Changing a minibinder step by step against a DUF6702 family protein

The starting design was a helical minibinder of 84 residues, and its target was a DUF6702 family protein from Ekhidna sp. All structures and binding effects described here were predicted by computation, and none was measured.

Target sequence: MRKLISILLLSSFYFGFGHDIKMAMFEIYEGKSGLEMTVTVDKEDFYSALSEEFPTKIQEHEIRDLAFEYLESRVSIKVNGACTSFSIHEIESGDLNIHLKGSLNLEVDNVQKVTISNTCMIDLFEDHDNIVKLRLNDRNRSFRMHRNRTSTEAIY

Starting design: MRRLIEQAELLASLPSERLERLARQVFEAAHSEGGVTEAEIRAVREAAAESKREARADPDAEEDGQAKILELLFKILERSVREQ

Predicted structure:
């Protein structure tokens, strides 16, 4: 009885609880003041990525700026062929996930093409998936990106 | 019990080994919070069927169709884990 319970606890601890998901979600959508972006990542995995990228001890008040620097180096967005920068305005930390909220720094009347390059965390985690969801022009389009597919293009 | 049978059938119908493994982990995590709802199972099933329809036209579309399945699984996981 106690031996079986111990085995079950170890199995749950090592295999169980969402920590093995290896997935991030990037949403780009039309907001009130332009194109907005949200990023949802596993907290433990993302802190590992930040620690690898920025080897000095990370203070909590630095996390948003370091998250932006990390994402800027890993994510590239082009709209209608033109490179588009983004900004991160807000970070919210849950138990399992970090939610980053930001916006694309562009003014465009008509989105005809979006090109996305995304290498977030694929260097640390071989099985990592980056889901990119575009909610533009009244259409929802989702792209599964990973180490063997780091660039994609949506044409409207 | 009906939902457990539906979950097992759904897992068997997923288009890849990785999706099945991930869905199993998510469904196990959700079990402690009252389980996966009938609406959630239906949404994942519909996404899997759509992925298969898209794959007939274009193999690259199959992989992007799998993105919707992953998104739904991610949302189920987030709902299932209490934040403190």
């Amino acid at each position: 009885m106690r031996k079986l319970i111990s085995i079950l606890l170890l199995s749950s601890f090592y295999f169980g609880f969402g920590h093995d998901i290896k997935m991030a979600m990037f949403e780009i959508y039309e907001g009130k003041s332009g194109l907005e972006m949200t990023v949802t990542v596993d907290k433990e995995d993302f802190y590992s990525a930040l620690s690898e990228e920025f080897p000095t001890k990370i203070q909590e008040h630095e996390i948003r700026d370091l998250a932006f620097e990390y994402l800027e180096s890993r994510v590239s967005i082009k709209v209608n062929g033109a490179c588009t920068s983004f900004s991160i305005h807000e970070i919210e930390s849950g138990d399992l996930n970090i939610h980053l909220k930001g916006s694309l720094n562009l003014e465009v009347d008509n989105v005809q093409k979006v090109t996305i390059s995304n290498t977030c965390m694929i260097d640390l985690f071989e099985d990592h998936d980056n889901i990119v969801k575009l909610r533009l022009n009244d259409r929802n389009r989702s792209f599964r990106m990973h180490r063997n597919r780091t660039s994609t293009e949506a044409i409207y | 019990m009906r939902r457990l049978i539906e979950q097992a059938e759904l897992l068997a119908s997923l288009p890849s080994e990785r999706l099945e493994r991930l869905a199993r982990q998510v469904f196990e995590a959700a079990h402690s919070e009252g389980g996966v709802t009938e609406a959630e199972i239906r949404a994942v099933r519909e996404a899997a069927a759509e992925s298969k329809r898209e794959a007939r036209a274009d193999p690259d579309a199959e992989e992007d169709g799998q993105a919707k399945i992953l998104e739904l699984l991610f949302k189920i996981l987030e709902r299932s884990v209490r934040e403190q």

The binder sat on the target mainly through helix 4. At one end, its Glu63 and Gln66 hydrogen-bonded to target His146 and Arg144, respectively, and its Asp64 formed a salt bridge with target Arg149. Binder Ala67 lay against the target strand running from Ser142 to Arg144. In the middle, binder Leu70, Glu71 and Phe74 covered a nonpolar patch around target Met23 and Met25. Farther along, binder Leu77 and Val81 met the target loop residues Ile21 and Leu96. From helix 2, Arg18 rested against target Asp127 and Leu22 against target Ile21.

1. Binding-wise, the E63Q+Q66D+E83T design was predicted to be impaired relative to the start. Binder Glu63 and Gln66 had supplied hydrogen bonds to the target, while Glu83 had made no lasting contact. The changed binder could not be placed reliably, so its new contacts were unknown and no single change could be blamed. The starting design remained the running best.

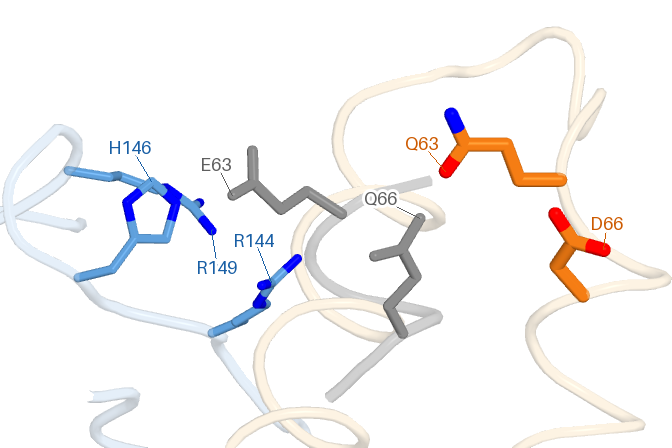
E63Q and Q66D are laid onto the earlier design's pose near target Arg144, His146 and Arg149, with old side chains gray, new ones orange and target residues blue. In every panel, a dashed line is a polar contact in that particular model; the text counts only contacts that most of the models share.

2. Under D64A+E71D, the modelled interface became much weaker, and both changes were dropped. Binder Asp64 and Glu71 had formed salt bridges with target Arg149 and Lys133, and no dependable pose emerged after their replacement. Alanine has no charge and aspartate has less reach than glutamate, so either change may have undone an anchoring contact.

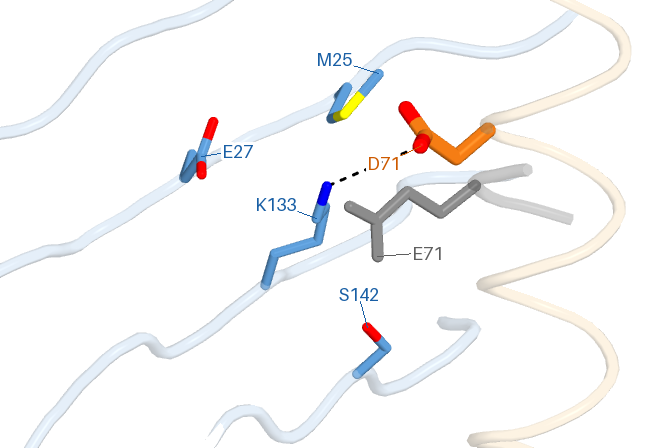
E71D is shown with target Met25, Glu27, Lys133 and Ser142.

3. The E62A+L77Q design's predicted affinity for the target increased, making it the running best. Binder position 62 had no steady contact before or after. Gln77 kept leucine's contact with target Ile21 and also reached Leu96. The binder shifted, so that its Glu78 gained a hydrogen bond to target His99 and its Ala67 left target Phe143 and Arg144. A long polar side chain may suit these loops, although the gain could not be assigned to Gln77 alone.

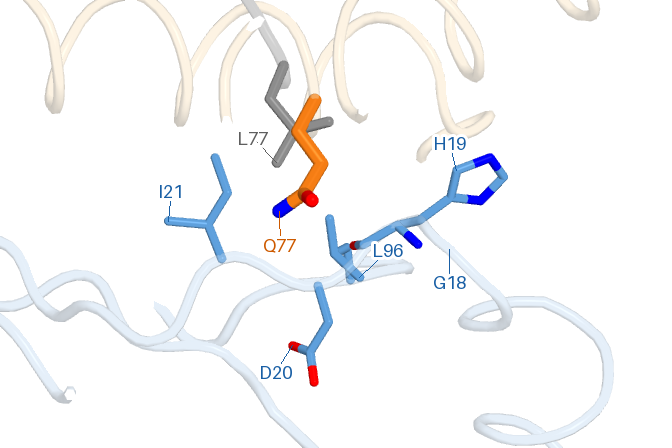
L77Q is shown with target His19, Asp20, Ile21 and Leu96.

4. Relative to the running best, E71I+F74K strengthened the computed association, and both changes were carried forward. Binder Glu71 had lain against target Met25 and paired with Lys133; Ile71 gave up that salt bridge and touched both Met23 and Met25. Binder Phe74 had by then been contacting target Met23, Thr40, Val41 and Asn97, whereas Lys74 lay along Ile21 and Met23 and hydrogen-bonded to the Ile21 backbone. Isoleucine plausibly suited the methionines, and lysine offered a nonpolar stem with a polar tip, but their contributions were not separated.

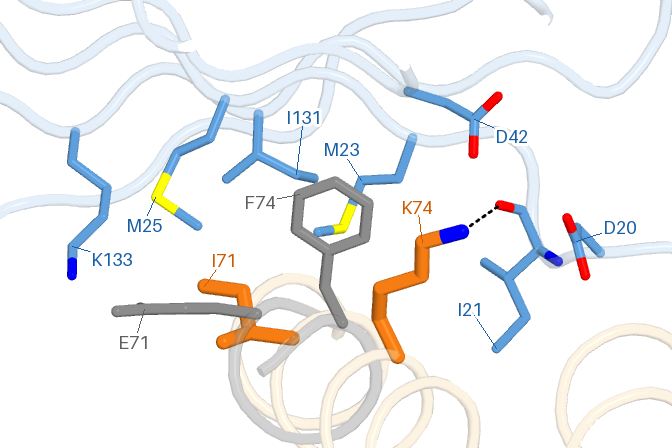
E71I and F74K are shown with target Ile21, Met23, Met25 and Lys133.

5. With E28F, the binder appeared in the prediction to bind about as tightly as the running best. On helix 2, Glu28 had only grazed target Phe17, and the new phenylalanine settled against it. Pairing aromatic rings is often favorable, but this contact away from the main interface seemed to add little. The change was not kept.

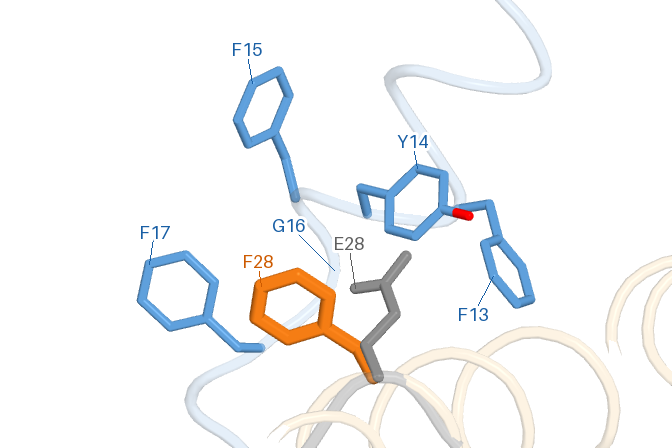
E28F is shown near target Phe13 through Phe17, with the old binder laid onto the new pose.

6. E63M+L73Q was predicted to be a large setback and was discarded. In the running best, binder Glu63 formed a salt bridge with target Arg144 and a hydrogen bond with His146, while binder Leu73 just brushed target Ile21. The new design had no trustworthy placement. Methionine could not have kept the salt bridge, and a polar residue at 73 may have disturbed the binder's own packing.

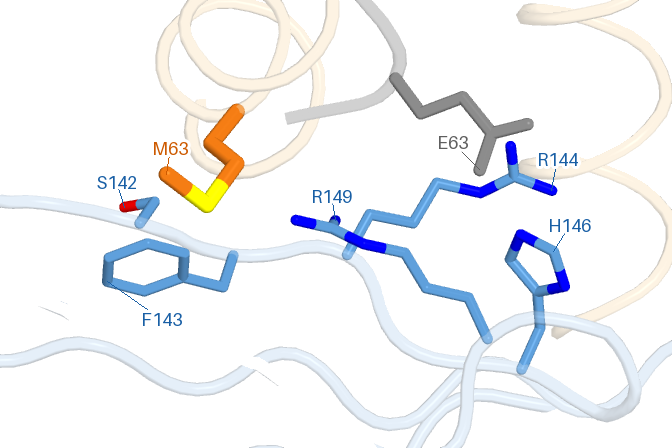
E63M is laid onto the earlier design's pose near target Arg144, His146 and Arg149.

7. In predicted binding, the E63D design was essentially unchanged, so Glu63 stayed. The shorter aspartate lost the bonds to target Arg144 and His146 and only skimmed Arg144 and Arg149. Binder Ile71 also lost contact with target Met23. That these losses cost so little suggested that a negative charge near the arginines might matter more than any particular bond.

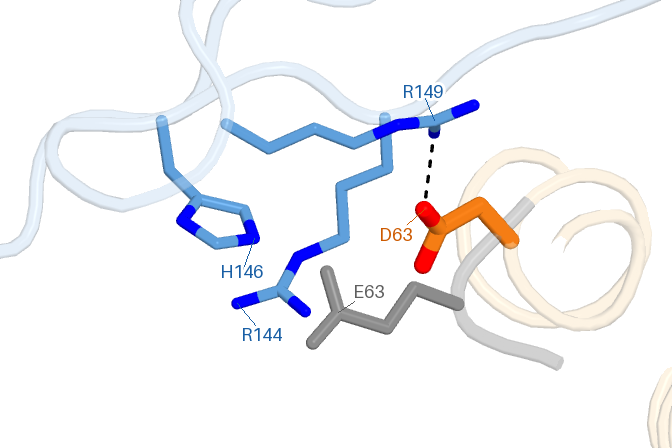
E63D is shown with target Arg144, His146 and Arg149.

8. Under A67N, the computed interface became stronger, and this design became the running best. Binder Ala67 had been resting on target Ile131. Asn67 instead lay against target Ser142 and hydrogen-bonded to both its backbone and its side chain. Binder Glu63 also rearranged, trading its earlier bonds for contact with target Phe143, a hydrogen bond to the Arg144 backbone and a salt bridge with Arg149. An amide can both donate and accept hydrogen bonds, which probably suited the exposed polar groups of this strand.

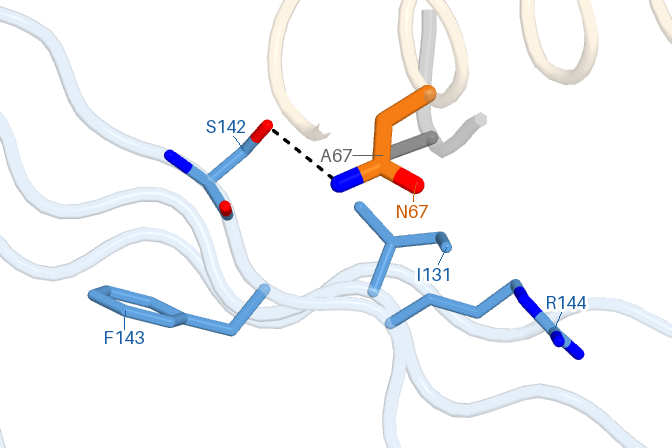
A67N is shown with target Ile131, Ser142, Phe143 and Arg144.

9. The N67Q design's predicted affinity decreased sharply, and Asn67 was retained. Glutamine carries the same amide on a chain one carbon longer, yet it lost the bonds to target Ser142 and made only glancing contact with Asn140. The pose shifted, and binder Glu63 lost its hold on target Phe143, Arg144 and Arg149. The amide apparently had to sit at a particular distance from the helix.

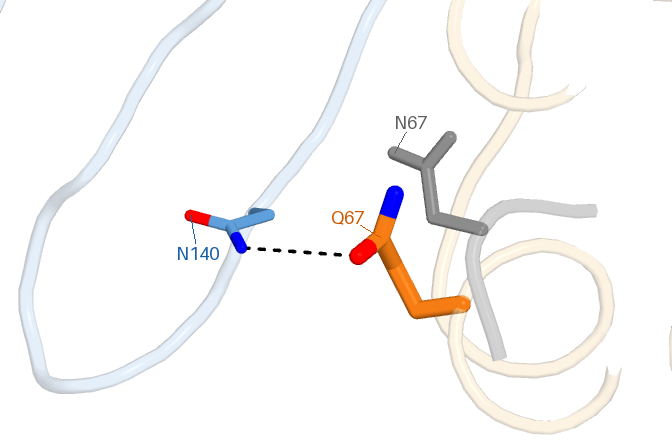
N67Q is shown with target Asn140, with the old binder laid onto the new pose.

10. Relative to the running best, E63Q+R82H weakened the modelled association and was set aside. Binder Gln63 stayed near target Phe143, Arg144 and Arg149, but without glutamate's packing, hydrogen bond or salt bridge. Binder Arg82 had formed a salt bridge with target Asp95, which His82 merely leaned against. A charge pair thus vanished at each end of helix 4, and either loss could have contributed.

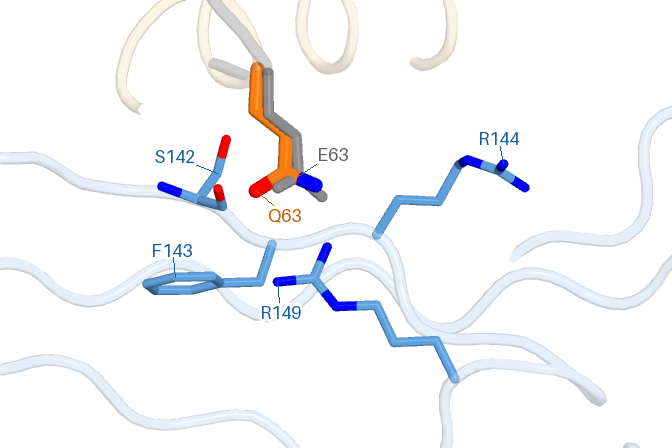
E63Q is shown with target Ser142, Phe143, Arg144 and Arg149.

11. With Q25R+L70K, the binder was expected to bind far less tightly, and neither change was kept. Binder Gln25 had lightly touched target His19, and binder Leu70 had nestled against target Ile21 and Met23. No reliable complex was obtained. Putting a charge into the nonpolar middle of the interface was a plausible cause, though Arg25 could not be ruled out.

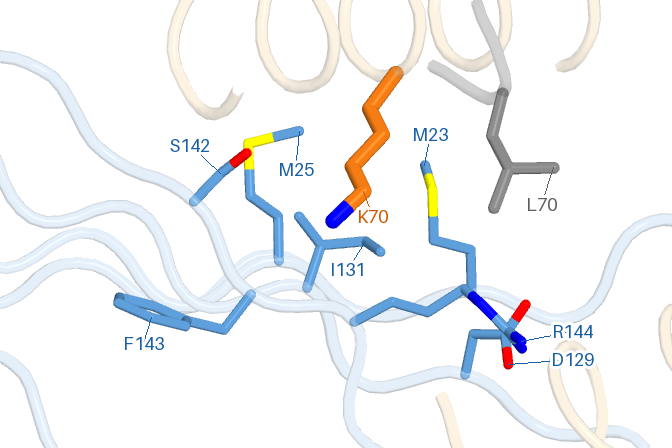
L70K is laid onto the earlier design's pose among target Met23, Met25, Asp129, Ile131 and Arg144.

12. R18T+L70E was likely a major setback, according to the prediction, and the running best stood. The changes removed binder Arg18, by then salt-bridged to target Asp129, and the leucine that contacted target Ile21 and Met23. The binder's position again became uncertain. Poor results with either charge at 70 were consistent with a need for a nonpolar residue, although each came with a second change.

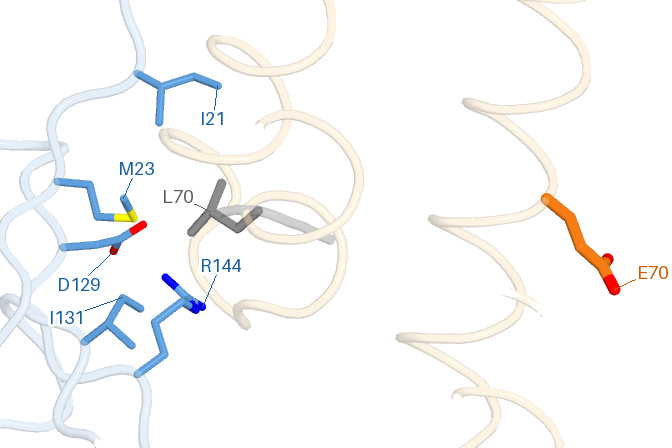
L70E is laid onto the earlier design's pose among target Ile21, Met23, Asp129, Ile131 and Arg144.

13. Binding-wise, the E63L+K74L design was computed to be severely impaired, and it went no further. Leucine could reproduce neither the polar bonds of binder Glu63 with target Arg144 and Arg149 nor the hydrogen bond of binder Lys74 with the target Ile21 backbone. Those losses may explain the result, but there was no dependable pose in which to check.

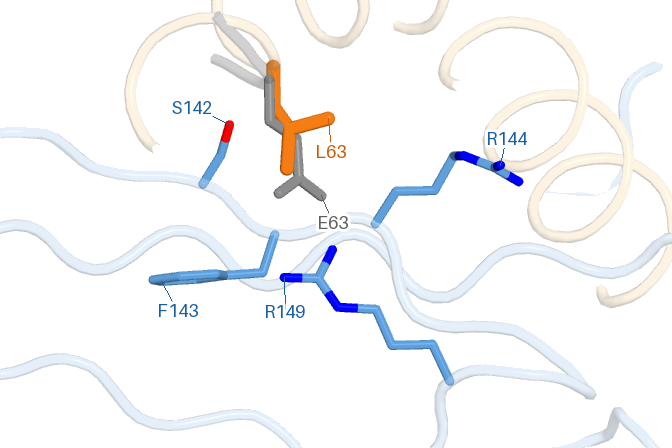
E63L is laid onto the earlier design's pose near target Ser142, Phe143, Arg144 and Arg149.

14. Under N67L, the predicted interface became far weaker, so Asn67 stayed. Leucine touched target Ile131, Ser142, Phe143 and Arg144 but could not make asparagine's hydrogen bonds. Binder Asp64 also lost a hydrogen bond to target Ser142, and binder Glu63 came away from target Phe143. Broader packing by a side chain of similar size seemed a poor substitute for polar pairing with this strand.

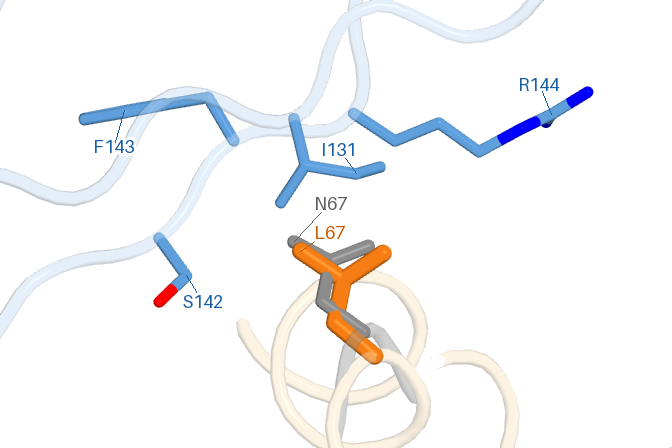
N67L is shown with target Ile131, Ser142, Phe143 and Arg144.

15. The V26S design's computed affinity was roughly maintained, and the change was not adopted. Valine and serine at this helix 2 position both made only marginal contact with target Ile21, so there was probably little to lose by making the side chain smaller and polar.

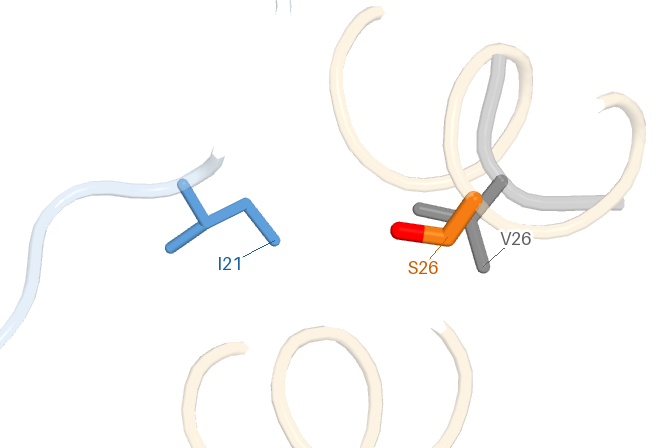
V26S is shown with target Ile21.

16. Relative to the running best, R18E+V26K+E78P weakened the predicted association and was rejected. Binder position 18 swapped its salt bridge with target Asp129 for one with Arg144, and binder Lys26 paired with target Asp20 while lying against Ile21. However, binder Pro78 lost glutamate's contact with target Leu96 and hydrogen bond to Asn97, and binder Gln77 lost its bonds to the backbone of target His19 and Ile21. Proline tends to distort helices, and disruption here may have outweighed the new charge pairs.

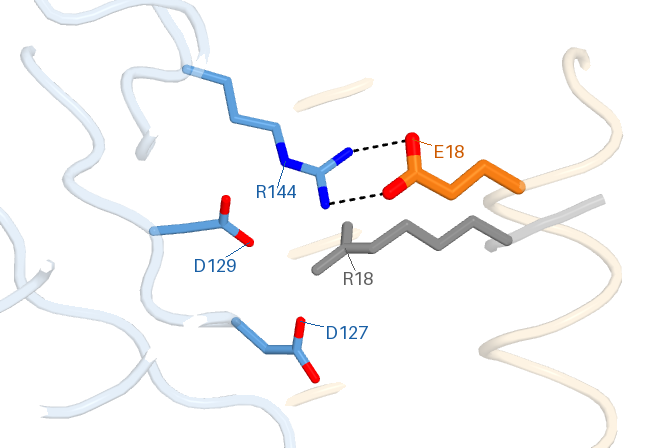
R18E is shown with target Asp127, Asp129 and Arg144.

17. With V26L+S80V+E83Q, the modelled binder appeared to bind more tightly, and it became the running best. Binder Leu26, like valine, scarcely reached target Ile21, and binder positions 80 and 83 had no lasting contact in either form. Elsewhere, binder Arg82 gained contact with target Leu96, binder Leu70 left target Ile21, and binder Gln77 lost its bond to the target His19 backbone. These contacts did not clearly explain the gain.

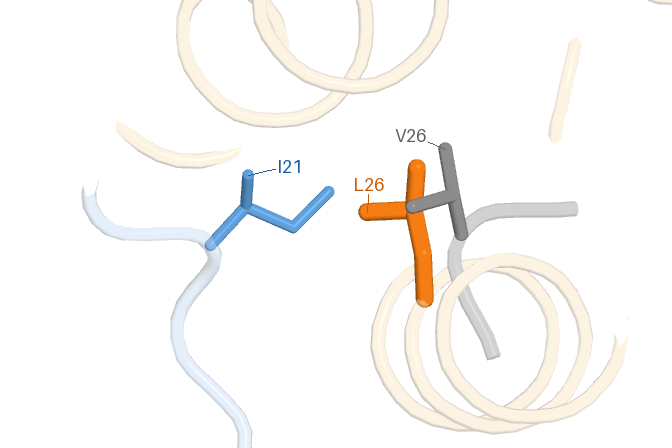
V26L is shown with target Ile21.

18. E63P+D64G was predicted to be a severe setback and was not carried forward. Binder Glu63 had engaged target Phe143, Arg144 and Arg149, and binder Asp64 had hydrogen-bonded to the backbone and side chain of target Ser142. Their replacements only grazed Ser142. Besides removing those bonds, proline and glycine may have loosened the helix, and new contacts from binder Arg18 and Leu70 apparently did not compensate.

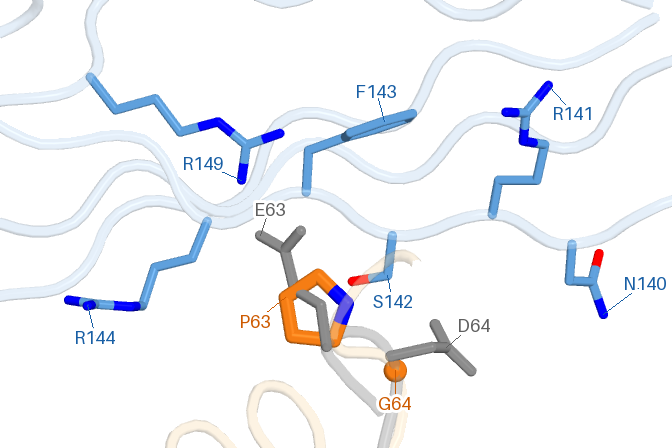
E63P and D64G are shown with target Asn140 through Arg144 and Arg149.

The best design overall was design 17, which carried V26L+E62A+A67N+E71I+F74K+L77Q+S80V+E83Q. It was predicted to bind far better than the start, and its interface was modelled with confidence.

Final design: MRRLIEQAELLASLPSERLERLARQLFEAAHSEGGVTEAEIRAVREAAAESKREARADPDAAEDGQNKILILLKKIQERVVRQQ

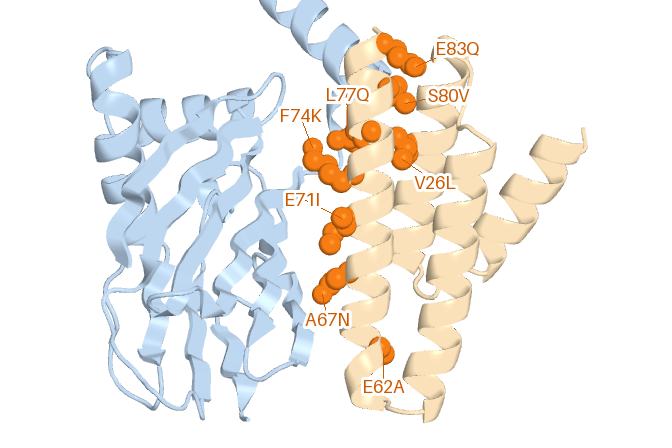
The whole final complex is shown with the target pale blue, the binder pale orange and the side chains that differ from the start as orange spheres.

Taken together, the predictions favored a binder whose helix 4 was polar at both ends and nonpolar in the middle. The clearest preference was for asparagine at binder position 67, hydrogen-bonded to target Ser142. In single changes, alanine did worse there, and glutamine and leucine far worse. Nearby, the predictions favored acidic residues at binder positions 63 and 64, facing the same target strand and Arg149. Aspartate was tolerated at 63, and every design that removed either charge fared worse, although always with other changes present.

In the middle, the favored binder residues were the nonpolar Leu70 and Ile71 over the target's methionine patch, followed by Lys74 and Gln77, long side chains with polar tips, beside target Ile21. At the far end, binder Glu78, Val81 and Arg82 gathered around target Leu96, with the glutamate hydrogen-bonded to target Asn97 and the arginine paired with target Asp95. From helix 2, Arg18 added a salt bridge to target Asp129. These preferences were less certain, since they rested on combined changes or on contacts alone. Single changes at the peripheral binder positions 26 and 28 made little difference. The predictions disfavored designs that lengthened or removed the amide at 67, put a charge at 70, stripped the charge pairs from the ends of helix 4, or brought proline or glycine into it.